# Editing a nanobody against a Nocardioides winged helix-turn-helix protein

Target sequence: MLAVQDVRLDPETGQVWRGDDEIRLARKELQLLRALMARPGDIVTRGELMSEVWQTSFYTSSKTIDVHLGWLRRKLGDDPRNPTLITTHRGRGLRFETHAAGRGA

Starting nanobody (VHH) sequence: QVQLVETGGGLVQAGGSLRLSCATSGFTVSYYAMGWYRQAPGKERELVASISVFGGTKYADSVKGRFTISRDNAKNTISLEMNSLKPDDTAVYYCNILGRDRSYRPNWGQGTQVTVSS

Backbone model:
């Protein structure tokens, strides 16, 4: 079981919870969340996400990540204007935060 | 208890090979992005190889083409095959999950010393 903040993910079953609420994710949303939660507090580059989740090194845009991130945030209740779970770091990638207030470094 | 135990280090001449192993207990290696790190005296610990939950691998430029990381889910282990070793590869080698937050990372193991003589 991966567990970061109040999000839990079971890699064996694909089940996800936010607190006590089970959250249903589409396959790519689940794979995106798993890629981020597997290295908590670490930045995962957009190149890594494209190759790991979408199995491609040939892309001119990572808009696919942004679309799926938007859906994932909505389902998790993570406000894109003030995210406490998944933050975007321009020029670097995405991070699953280990604390709601965020930690620099 | 979560434990990381590195083995397989030793003294080897330049151009030689070693295979490191990381025995893990108390967590499932297939759930995490895992890495091999190294630390030479007076230097910061640096990531040299990583393997994602989906099997993708990454390497530091200094070891690309010479090192290979692998994971054995059945044995719950991570390995590092090191070929064409150079004196600059001399360091203590550690395994861990990727990520910098101590709250979610196992404590570092003792590491295994790799010494490459010219």
């Amino acid at each position: 079981m991966l567990a970061v903040q109040d999000v839990r993910l079971d890699p064996e079953t694909g089940q996800v919870w936010r607190g006590d609420d089970e959250i249903r994710l589409a396959r790519k949303e689940l794979q995106l969340l798993r890629a981020l939660m597997a290295r908590p507090g670490d930045i995962v580059t957009r190149g890594e996400l494209m190759s790991e989740v979408w199995q491609t090194s040939f892309y001119t845009s990572s808009k696919t990540i942004d679309v799926h991130l938007g859906w994932l945030r909505r389902k998790l209740g993570d406000d894109p204007r003030n995210p406490t779970l998944i933050t975007t770091h321009r020029g670097r990638g995405l991070r699953f935060e280990t604390h709601a207030a965020g930690r620099g470094a | 208890q979560v434990q990381l135990v590195e083995t397989g280090g030793g003294l080897v001449q330049a151009g030689g090979s070693l295979r490191l192993s990381c025995a893990t207990s108390g967590f499932t290696v297939s759930y995490y992005a895992m890495g091999w790190y190294r630390q030479a005296p007076g230097k910061e610990r640096e990531l040299v190889a990583s393997i994602s939950v989906f099997g993708g691998t990454k390497y530091a430029d200094s070891v690309k083409g010479r090192f290979t990381i692998s994971r054995d889910n059945a044995k719950n282990t991570i390995s590092l095959e090191m070929n064409s070793l150079k004196p600059d590869d001399t360091a203590v080698y550690y395994c861990n999950i990727l990520g910098r937050d101590r709250s979610y990372r196992p404590n570092w193991g003792q590491g295994t010393q790799v010494t490459v003589s010219s």

The target is a winged helix-turn-helix domain-containing protein from Nocardioides, possibly just one domain of it. The site spans its N-terminal strand and nearby loop (Leu2 to Glu12), a helix and the following loop (Gln31 to Asp42), the helical residues Glu48 and Glu52, and a loop carrying Thr98 and His99. All three CDRs of the binder reach this surface.

Every structure and binding effect described here is computed, and none is measured. Residues are numbered sequentially along each chain, without an antibody numbering scheme. Each mutant is built on and compared with the template, the best design up to that point.

## 1. Asp101Ser

Binder Asp101, in CDR3, hydrogen-bonds to target Thr98 and His99 and rests against Thr98. In the Asp101Ser mutant, predicted recognition of the target is far poorer than in the template, which is kept. No reliable pose emerges. Serine is shorter and uncharged, so it probably cannot replace the carboxylate as a hydrogen-bond acceptor.

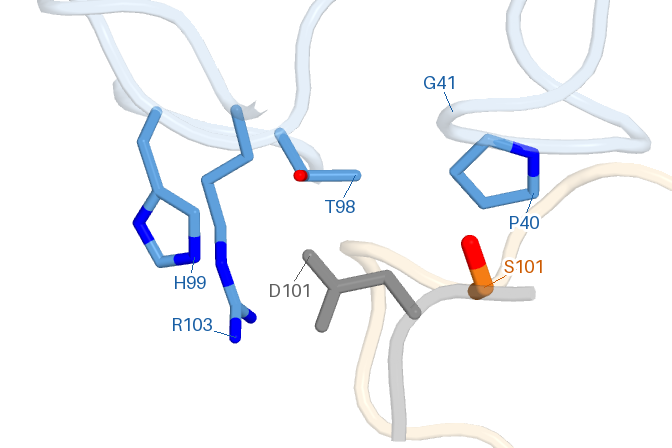
Asp101Ser overlaid on the template's pose near target Thr98 and His99, with the old side chain gray, the new one orange and target residues blue. Only one of the repeated predictions is pictured each time, with dashes for its possible hydrogen bonds; the discussion ignores those that don't recur across predictions.

## 2. Tyr31Asn and Ser103Leu

Binder Tyr31, in CDR1, lies against target Pro11 and Glu12 and hydrogen-bonds to Glu12. Ser103, in CDR3, has no stable target contact. Once Tyr31Asn and Ser103Leu are introduced, the nanobody is predicted to become a weaker binder, and neither is retained. Its placement is uncertain. Losing the tyrosine's ring and reach is a plausible cause, though the leucine may contribute.

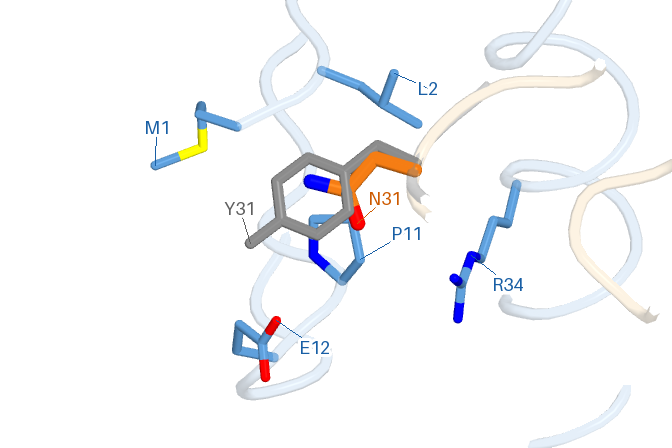
Tyr31Asn overlaid on the template's pose, with target Leu2, Pro11 and Glu12.

## 3. Ser52Tyr and Tyr104Asn

Binder Ser52, in CDR2, hydrogen-bonds to target Glu52. Tyr104, in CDR3, packs against target Val4, Pro40 and Thr98 and bonds to the backbone of Gln5 and Thr98. Were the binder to take on Ser52Tyr and Tyr104Asn, the predicted result would be a large loss of binding, so the template stands. The model finds no convincing pose. Asparagine likely covers too little of the nonpolar patch, but the pairing prevents a verdict on either edit alone.

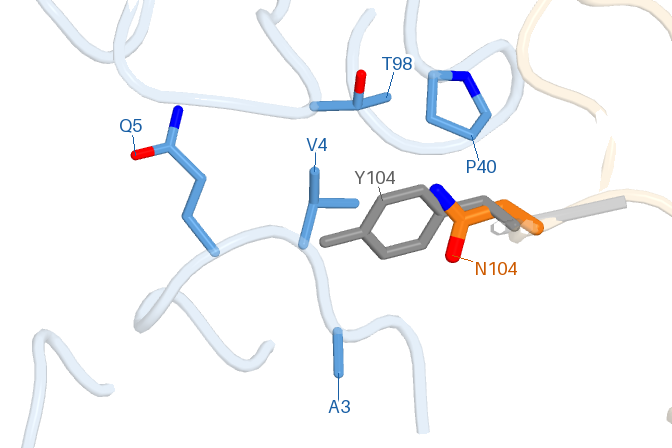
Tyr104Asn with target Val4, Gln5, Pro40 and Thr98.

## 4. Ala33Glu and Val53Glu

Binder Ala33, in CDR1, makes a backbone-to-backbone hydrogen bond with target Ala38 and touches Arg39. Val53, in CDR2, only grazes target Arg34 and Ala38. With Ala33Glu and Val53Glu, predicted engagement with the target likely fades sharply, and both are dropped. No dependable arrangement appears. The nearby arginines might seem to invite acids, but where backbones meet this closely there may be no room for a long, charged side chain.

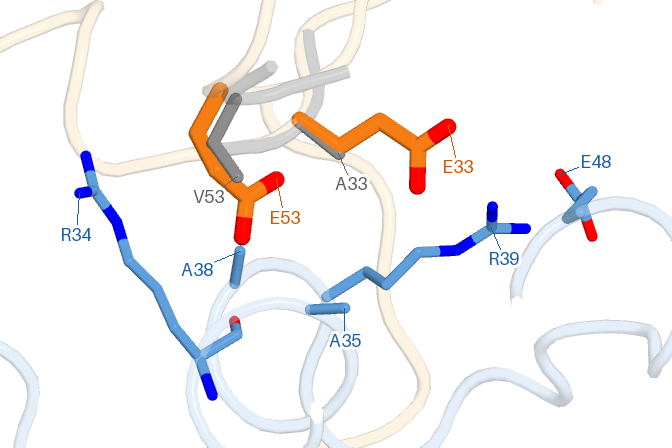
Ala33Glu and Val53Glu overlaid on the template's pose, with target Arg34, Ala38 and Arg39.

## 5. Phe54Thr

Binder Phe54, in CDR2, leans on the target's helical residues Gln31 and Glu52. In the Phe54Thr mutant, computed recognition is much poorer than in the template, so phenylalanine stays. The complex is poorly defined. A small, branched threonine presumably cannot span the surface that the ring covers.

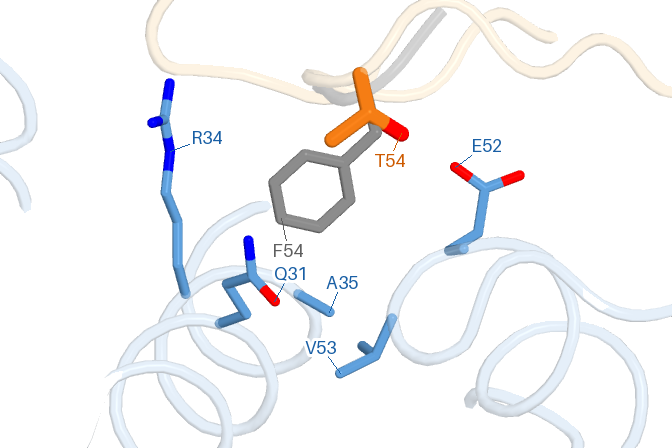
Phe54Thr overlaid on the template's pose, with target Gln31, Arg34 and Glu52.

## 6. Tyr32Thr

Binder Tyr32, in CDR1, packs against Leu2 in the target's N-terminal strand. Once Tyr32Thr is introduced, the nanobody is expected to bind far more weakly, and the edit is discarded. The new contacts cannot be assigned with confidence. Threonine keeps a hydroxyl but probably falls short of the leucine.

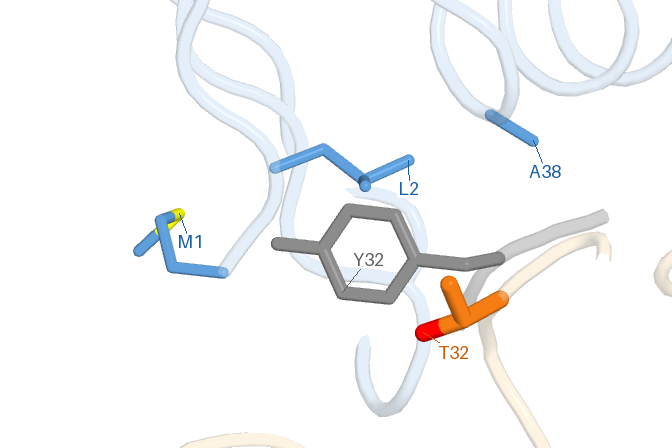
Tyr32Thr overlaid on the template's pose, with target Met1, Leu2 and Ala38.

## 7. Ala33Asn and Tyr104Leu

Binder Ala33 sits against target Ala38 and Arg39, while Tyr104 covers Val4, Pro40 and Thr98. Were the binder to take on Ala33Asn and Tyr104Leu, the modelled result would be a major loss of binding. Neither is kept, and no trustworthy pose is found. Asparagine may crowd the backbone pairing, and leucine lacks tyrosine's flat face and hydroxyl. Either could account for the result.

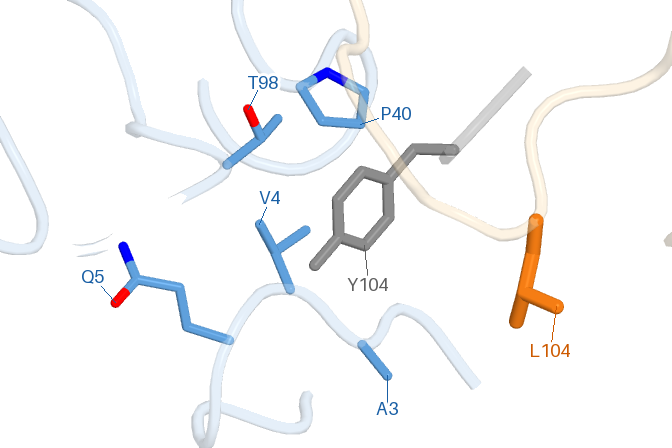
Tyr104Leu overlaid on the template's pose, with target Val4, Pro40 and Thr98.

## 8. Tyr31Asn and Phe54Leu

Binder Tyr31 meets target Pro11 and Glu12, and Phe54 meets Gln31 and Glu52. With Tyr31Asn and Phe54Leu, predicted engagement likely falls steeply, leaving the template unchanged. The binding geometry is unresolved. The drop exceeds that of mutant 2, which also carries Tyr31Asn. This hints that Phe54Leu has a cost of its own, although neither mutant isolates an edit.

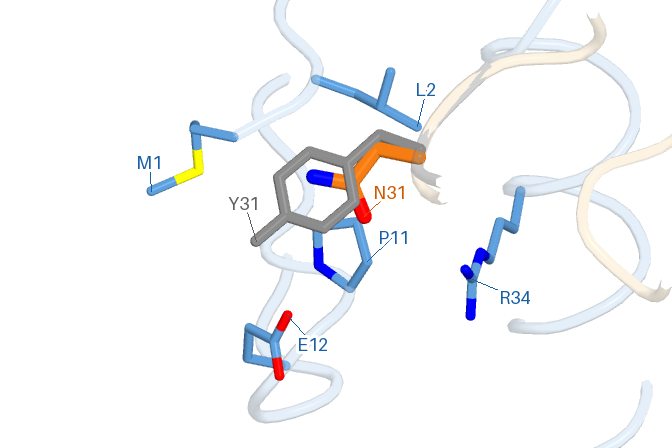
Tyr31Asn overlaid on the template's pose, beside target Pro11, Glu12 and Arg34.

## 9. Phe54Asp

The ring of binder Phe54 rests on target Gln31 and Glu52. In the Phe54Asp mutant, predicted recognition is far below the template's, and the edit is set aside. The binder has no well-supported position. Aspartate would bring negative charge near Glu52, but neutral threonine fares badly too, so the missing ring is the simpler explanation.

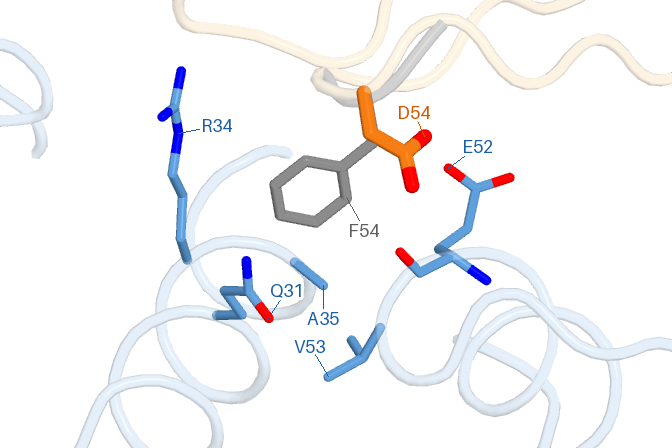
Phe54Asp overlaid on the template's pose, with target Gln31, Arg34 and Glu52.

## 10. Ala33Leu

Binder Ala33 pairs its backbone with target Ala38 and touches Arg39. Once Ala33Leu is introduced, the nanobody becomes a much weaker binder in the prediction, so alanine remains. No clear pose results. Since even a nonpolar replacement is costly on its own, size is the likely problem, which also fits the mutants carrying glutamate or asparagine here.

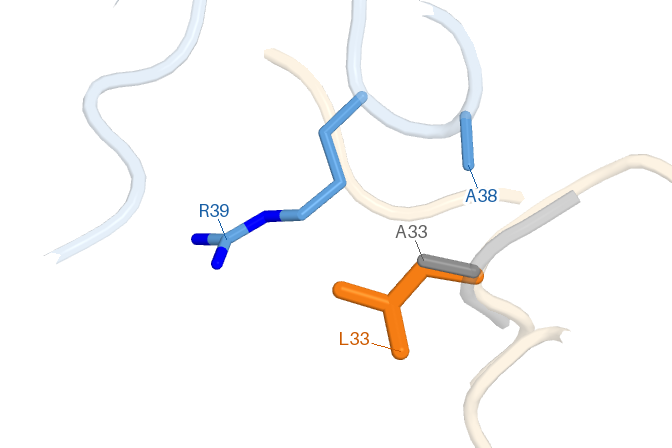
Ala33Leu with target Ala38 and Arg39.

## 11. Tyr104Arg

Binder Tyr104 combines packing on target Val4, Pro40 and Thr98 with hydrogen bonds to the target backbone. Were the binder to take on Tyr104Arg, the expected result would be a severe loss of binding, and the template is retained. The modelled placement is unreliable. Arginine offers length and hydrogen-bond donors, but its flexible, charged side chain seems a poor match for this largely nonpolar patch.

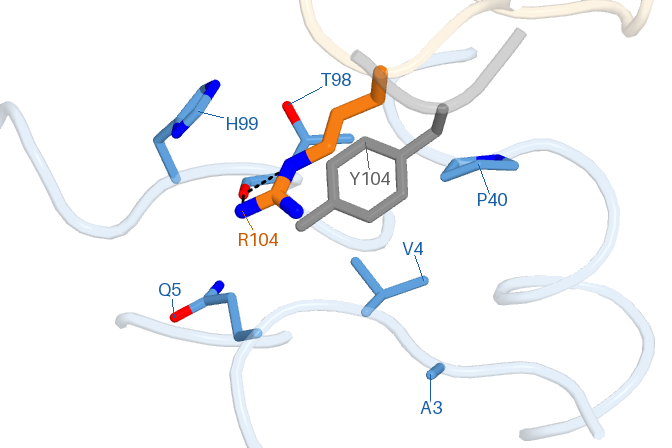
Tyr104Arg with target Val4, Gln5, Pro40 and Thr98.

## 12. Ser52Gly

The hydroxyl of binder Ser52 hydrogen-bonds to target Glu52. The Ser52Gly mutant's predicted engagement with the target likely intensifies, and it becomes the new template.

Glycine itself only brushes Glu52, but the backbones of binder Val53 and Phe54 now hydrogen-bond to that glutamate, and Phe54 also packs against target Arg34. Binder Tyr104 loses its bond to the Thr98 backbone. Removing the hydroxyl may free the carboxylate to settle against the CDR2 main chain, so giving up a side-chain hydrogen bond can pay.

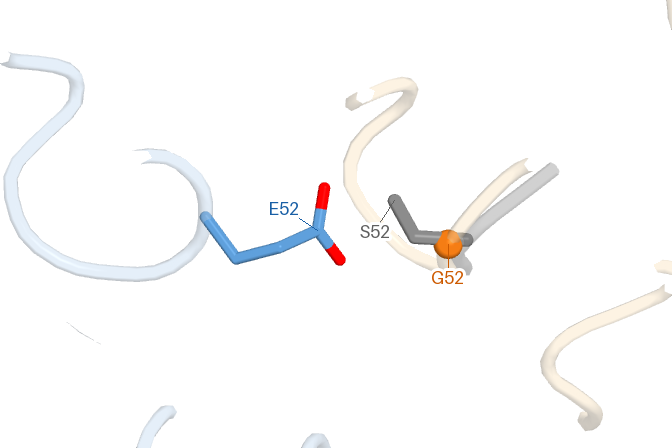
Ser52Gly with target Glu52.

## 13. Phe54Leu

In the Gly52 template, binder Phe54 packs against target Gln31, Arg34 and Glu52, and its backbone bonds to Glu52. In the Phe54Leu mutant, modelled recognition is far poorer, so the edit is not adopted. No credible pose is obtained. With threonine, aspartate and now leucine each unfavorable alone, this spot appears to need a broad aromatic face as well as hydrophobicity.

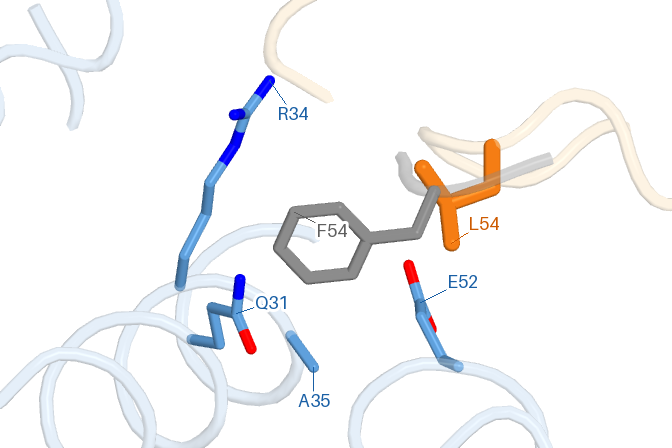
Phe54Leu with target Gln31, Arg34, Ala35 and Glu52.

## 14. Tyr104Arg

In the current template, binder Tyr104 still lies over target Val4, Pro40 and Thr98. Once Tyr104Arg is introduced on this background, the nanobody is predicted to be a weaker binder, and tyrosine is kept.

Arg104 hydrogen-bonds to the backbone of target Ala3 but gives up the ring's packing. Elsewhere, the backbone of binder Gly55 gains a bond to target Glu52, while Asp101 loses its bond to target His99. The new polar contacts apparently do not repay the lost packing. The penalty is milder than in mutant 11, perhaps because CDR2 is now better seated.

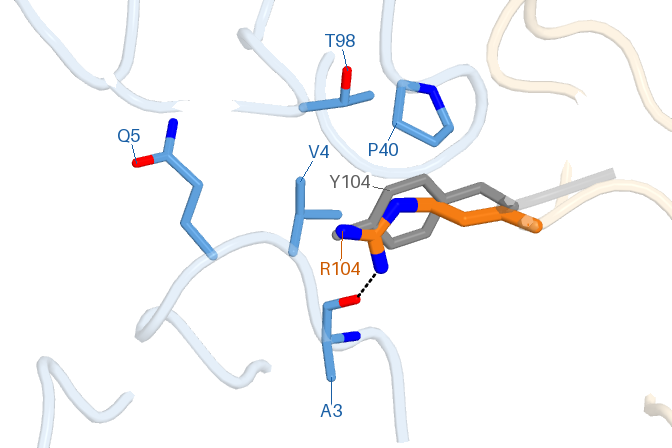
Tyr104Arg with target Ala3, Val4, Pro40 and Thr98.

## 15. Gly52Asp and Arg100Pro

Binder Gly52 makes only glancing contact with target Glu52, as does Arg100, in CDR3, with target Pro40, Gly41 and Asp42. Were the binder to take on Gly52Asp and Arg100Pro, the computed result would be a large loss of binding. Both are dropped, and the pose is indeterminate. Aspartate may repel Glu52 and proline may distort CDR3, but their effects cannot be separated.

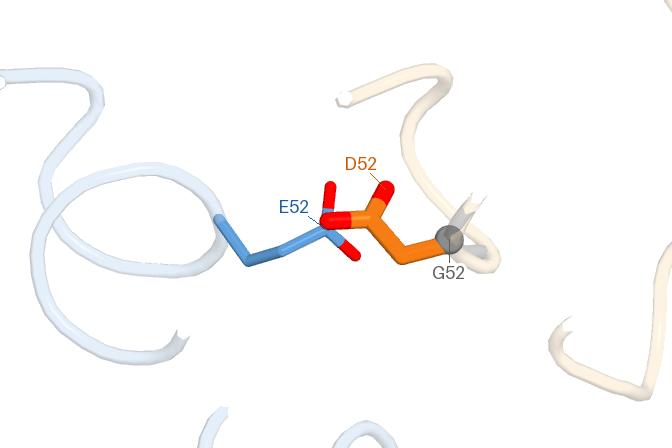
Gly52Asp overlaid on the template's pose, with target Glu52.

## 16. Tyr31Leu and Asp101Pro

Binder Tyr31 packs against target Leu2, Pro11 and Glu12 and hydrogen-bonds to Glu12. Asp101 bonds to target Thr98 and His99. With Tyr31Leu and Asp101Pro, predicted engagement likely weakens greatly, and the template carries on. The model settles on no firm arrangement. Neither new side chain can hydrogen-bond, and proline also restricts the loop, so both edits are suspects.

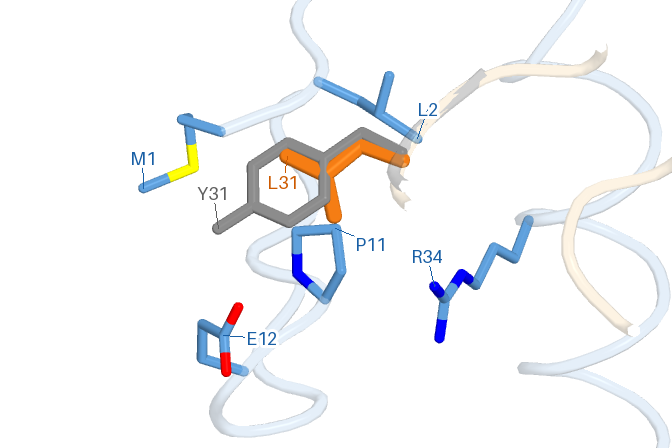
Tyr31Leu overlaid on the template's pose, with target Leu2, Pro11 and Glu12.

## 17. Tyr32Val

Binder Tyr32 continues to rest on target Leu2. In the Tyr32Val mutant, expected recognition is much poorer than in the template, so the edit is not carried forward. Its contacts are too uncertain to describe. Valine and threonine have similar shapes but differ in polarity, and their shared result suggests that the ring's size and reach matter.

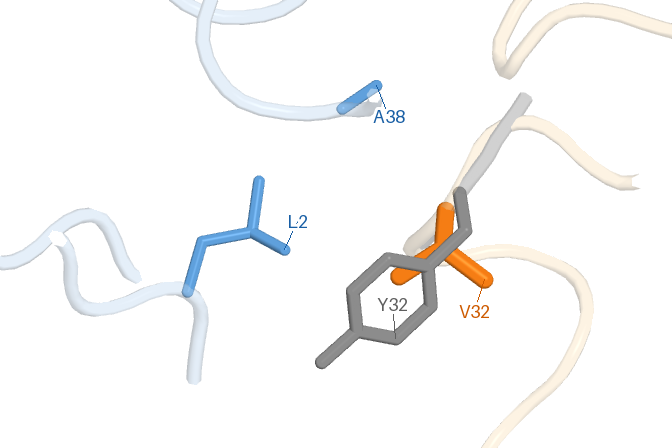
Tyr32Val with target Leu2 and Ala38.

## 18. Gly52Phe and Gly99Thr

Binder Gly52 skims target Glu52, and Gly99, in CDR3, lies loosely beside target Arg39, Pro40 and Asp42. Once Gly52Phe and Gly99Thr are introduced, the nanobody is predicted to become a far tighter binder, and this mutant becomes the template.

Phe52 packs against target Arg39, Glu48 and Glu52. Thr99 packs against target Pro40 and hydrogen-bonds to its backbone, while binder Asp101 loses its bond to target His99. Both edits appear to fill underused space, and neither can be credited alone. Like glycine, phenylalanine has no hydroxyl to compete for Glu52, but it adds a ring that can lie along the aliphatic stems of charged residues.

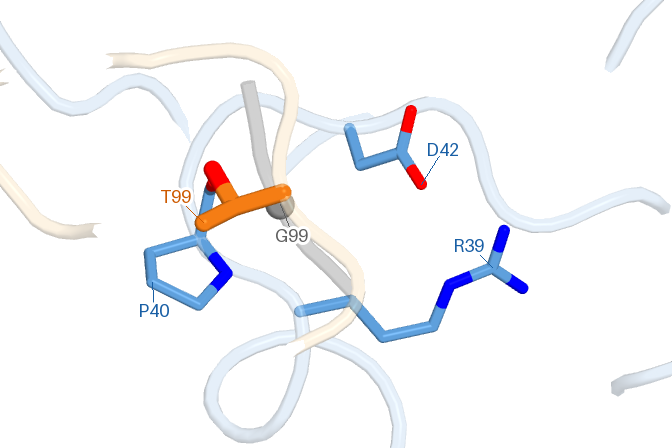
Gly99Thr with target Arg39, Pro40 and Asp42.

## The resulting design

Mutant 18 is the best design overall, with a confidently modelled interface and predicted binding far better than at the start. Its net edits are Ser52Phe, reached by way of glycine, and Gly99Thr.

Final sequence: QVQLVETGGGLVQAGGSLRLSCATSGFTVSYYAMGWYRQAPGKERELVASIFVFGGTKYADSVKGRFTISRDNAKNTISLEMNSLKPDDTAVYYCNILTRDRSYRPNWGQGTQVTVSS

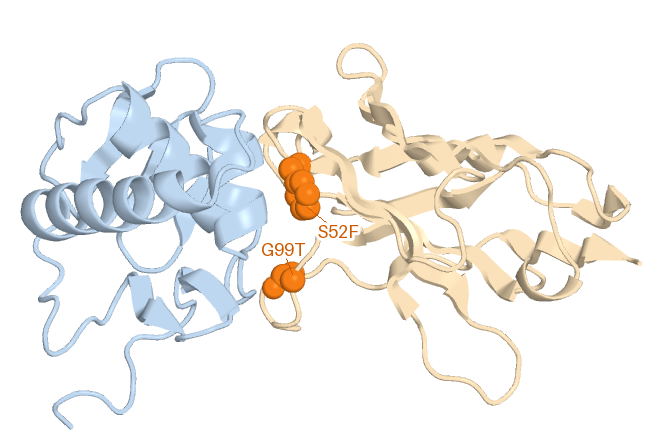
The whole final complex, with the target pale blue, the binder pale orange and the side chains that differ from the start as orange spheres.

## What the target wants from a binder

The predictions favor aromatic side chains at several points on the binder. Tyr32 covers target Leu2 and Ala38, Phe54 covers Gln31, Arg34 and Glu52, and Tyr104 covers Val4, Pro40 and Thr98. Tyr31, over target Leu2, Pro11 and Glu12, also looks worth keeping, though it is only ever edited alongside another residue.

At the center, they favor a small Ala33 whose backbone pairs with target Ala38, and the combination of Phe52 with Thr99, fitted against target Arg39, Glu48, Glu52 and Pro40. In the final model, target Glu52 is held by the CDR2 backbone from Val53 to Gly56. Binder Asp101 appears to need its carboxylate near target Thr98. Binder Lys58 forms a salt bridge with target Glu48 and Leu98 packs against Arg39, but neither is tested.

The predictions argue against replacing the rings at binder positions 32, 54 and 104 with non-aromatic residues, enlarging position 33, or shortening Asp101 to serine. Added acids in CDR2 and prolines in CDR3 also appear only in mutants with poorer predicted binding, though mostly with a second edit that may share the blame.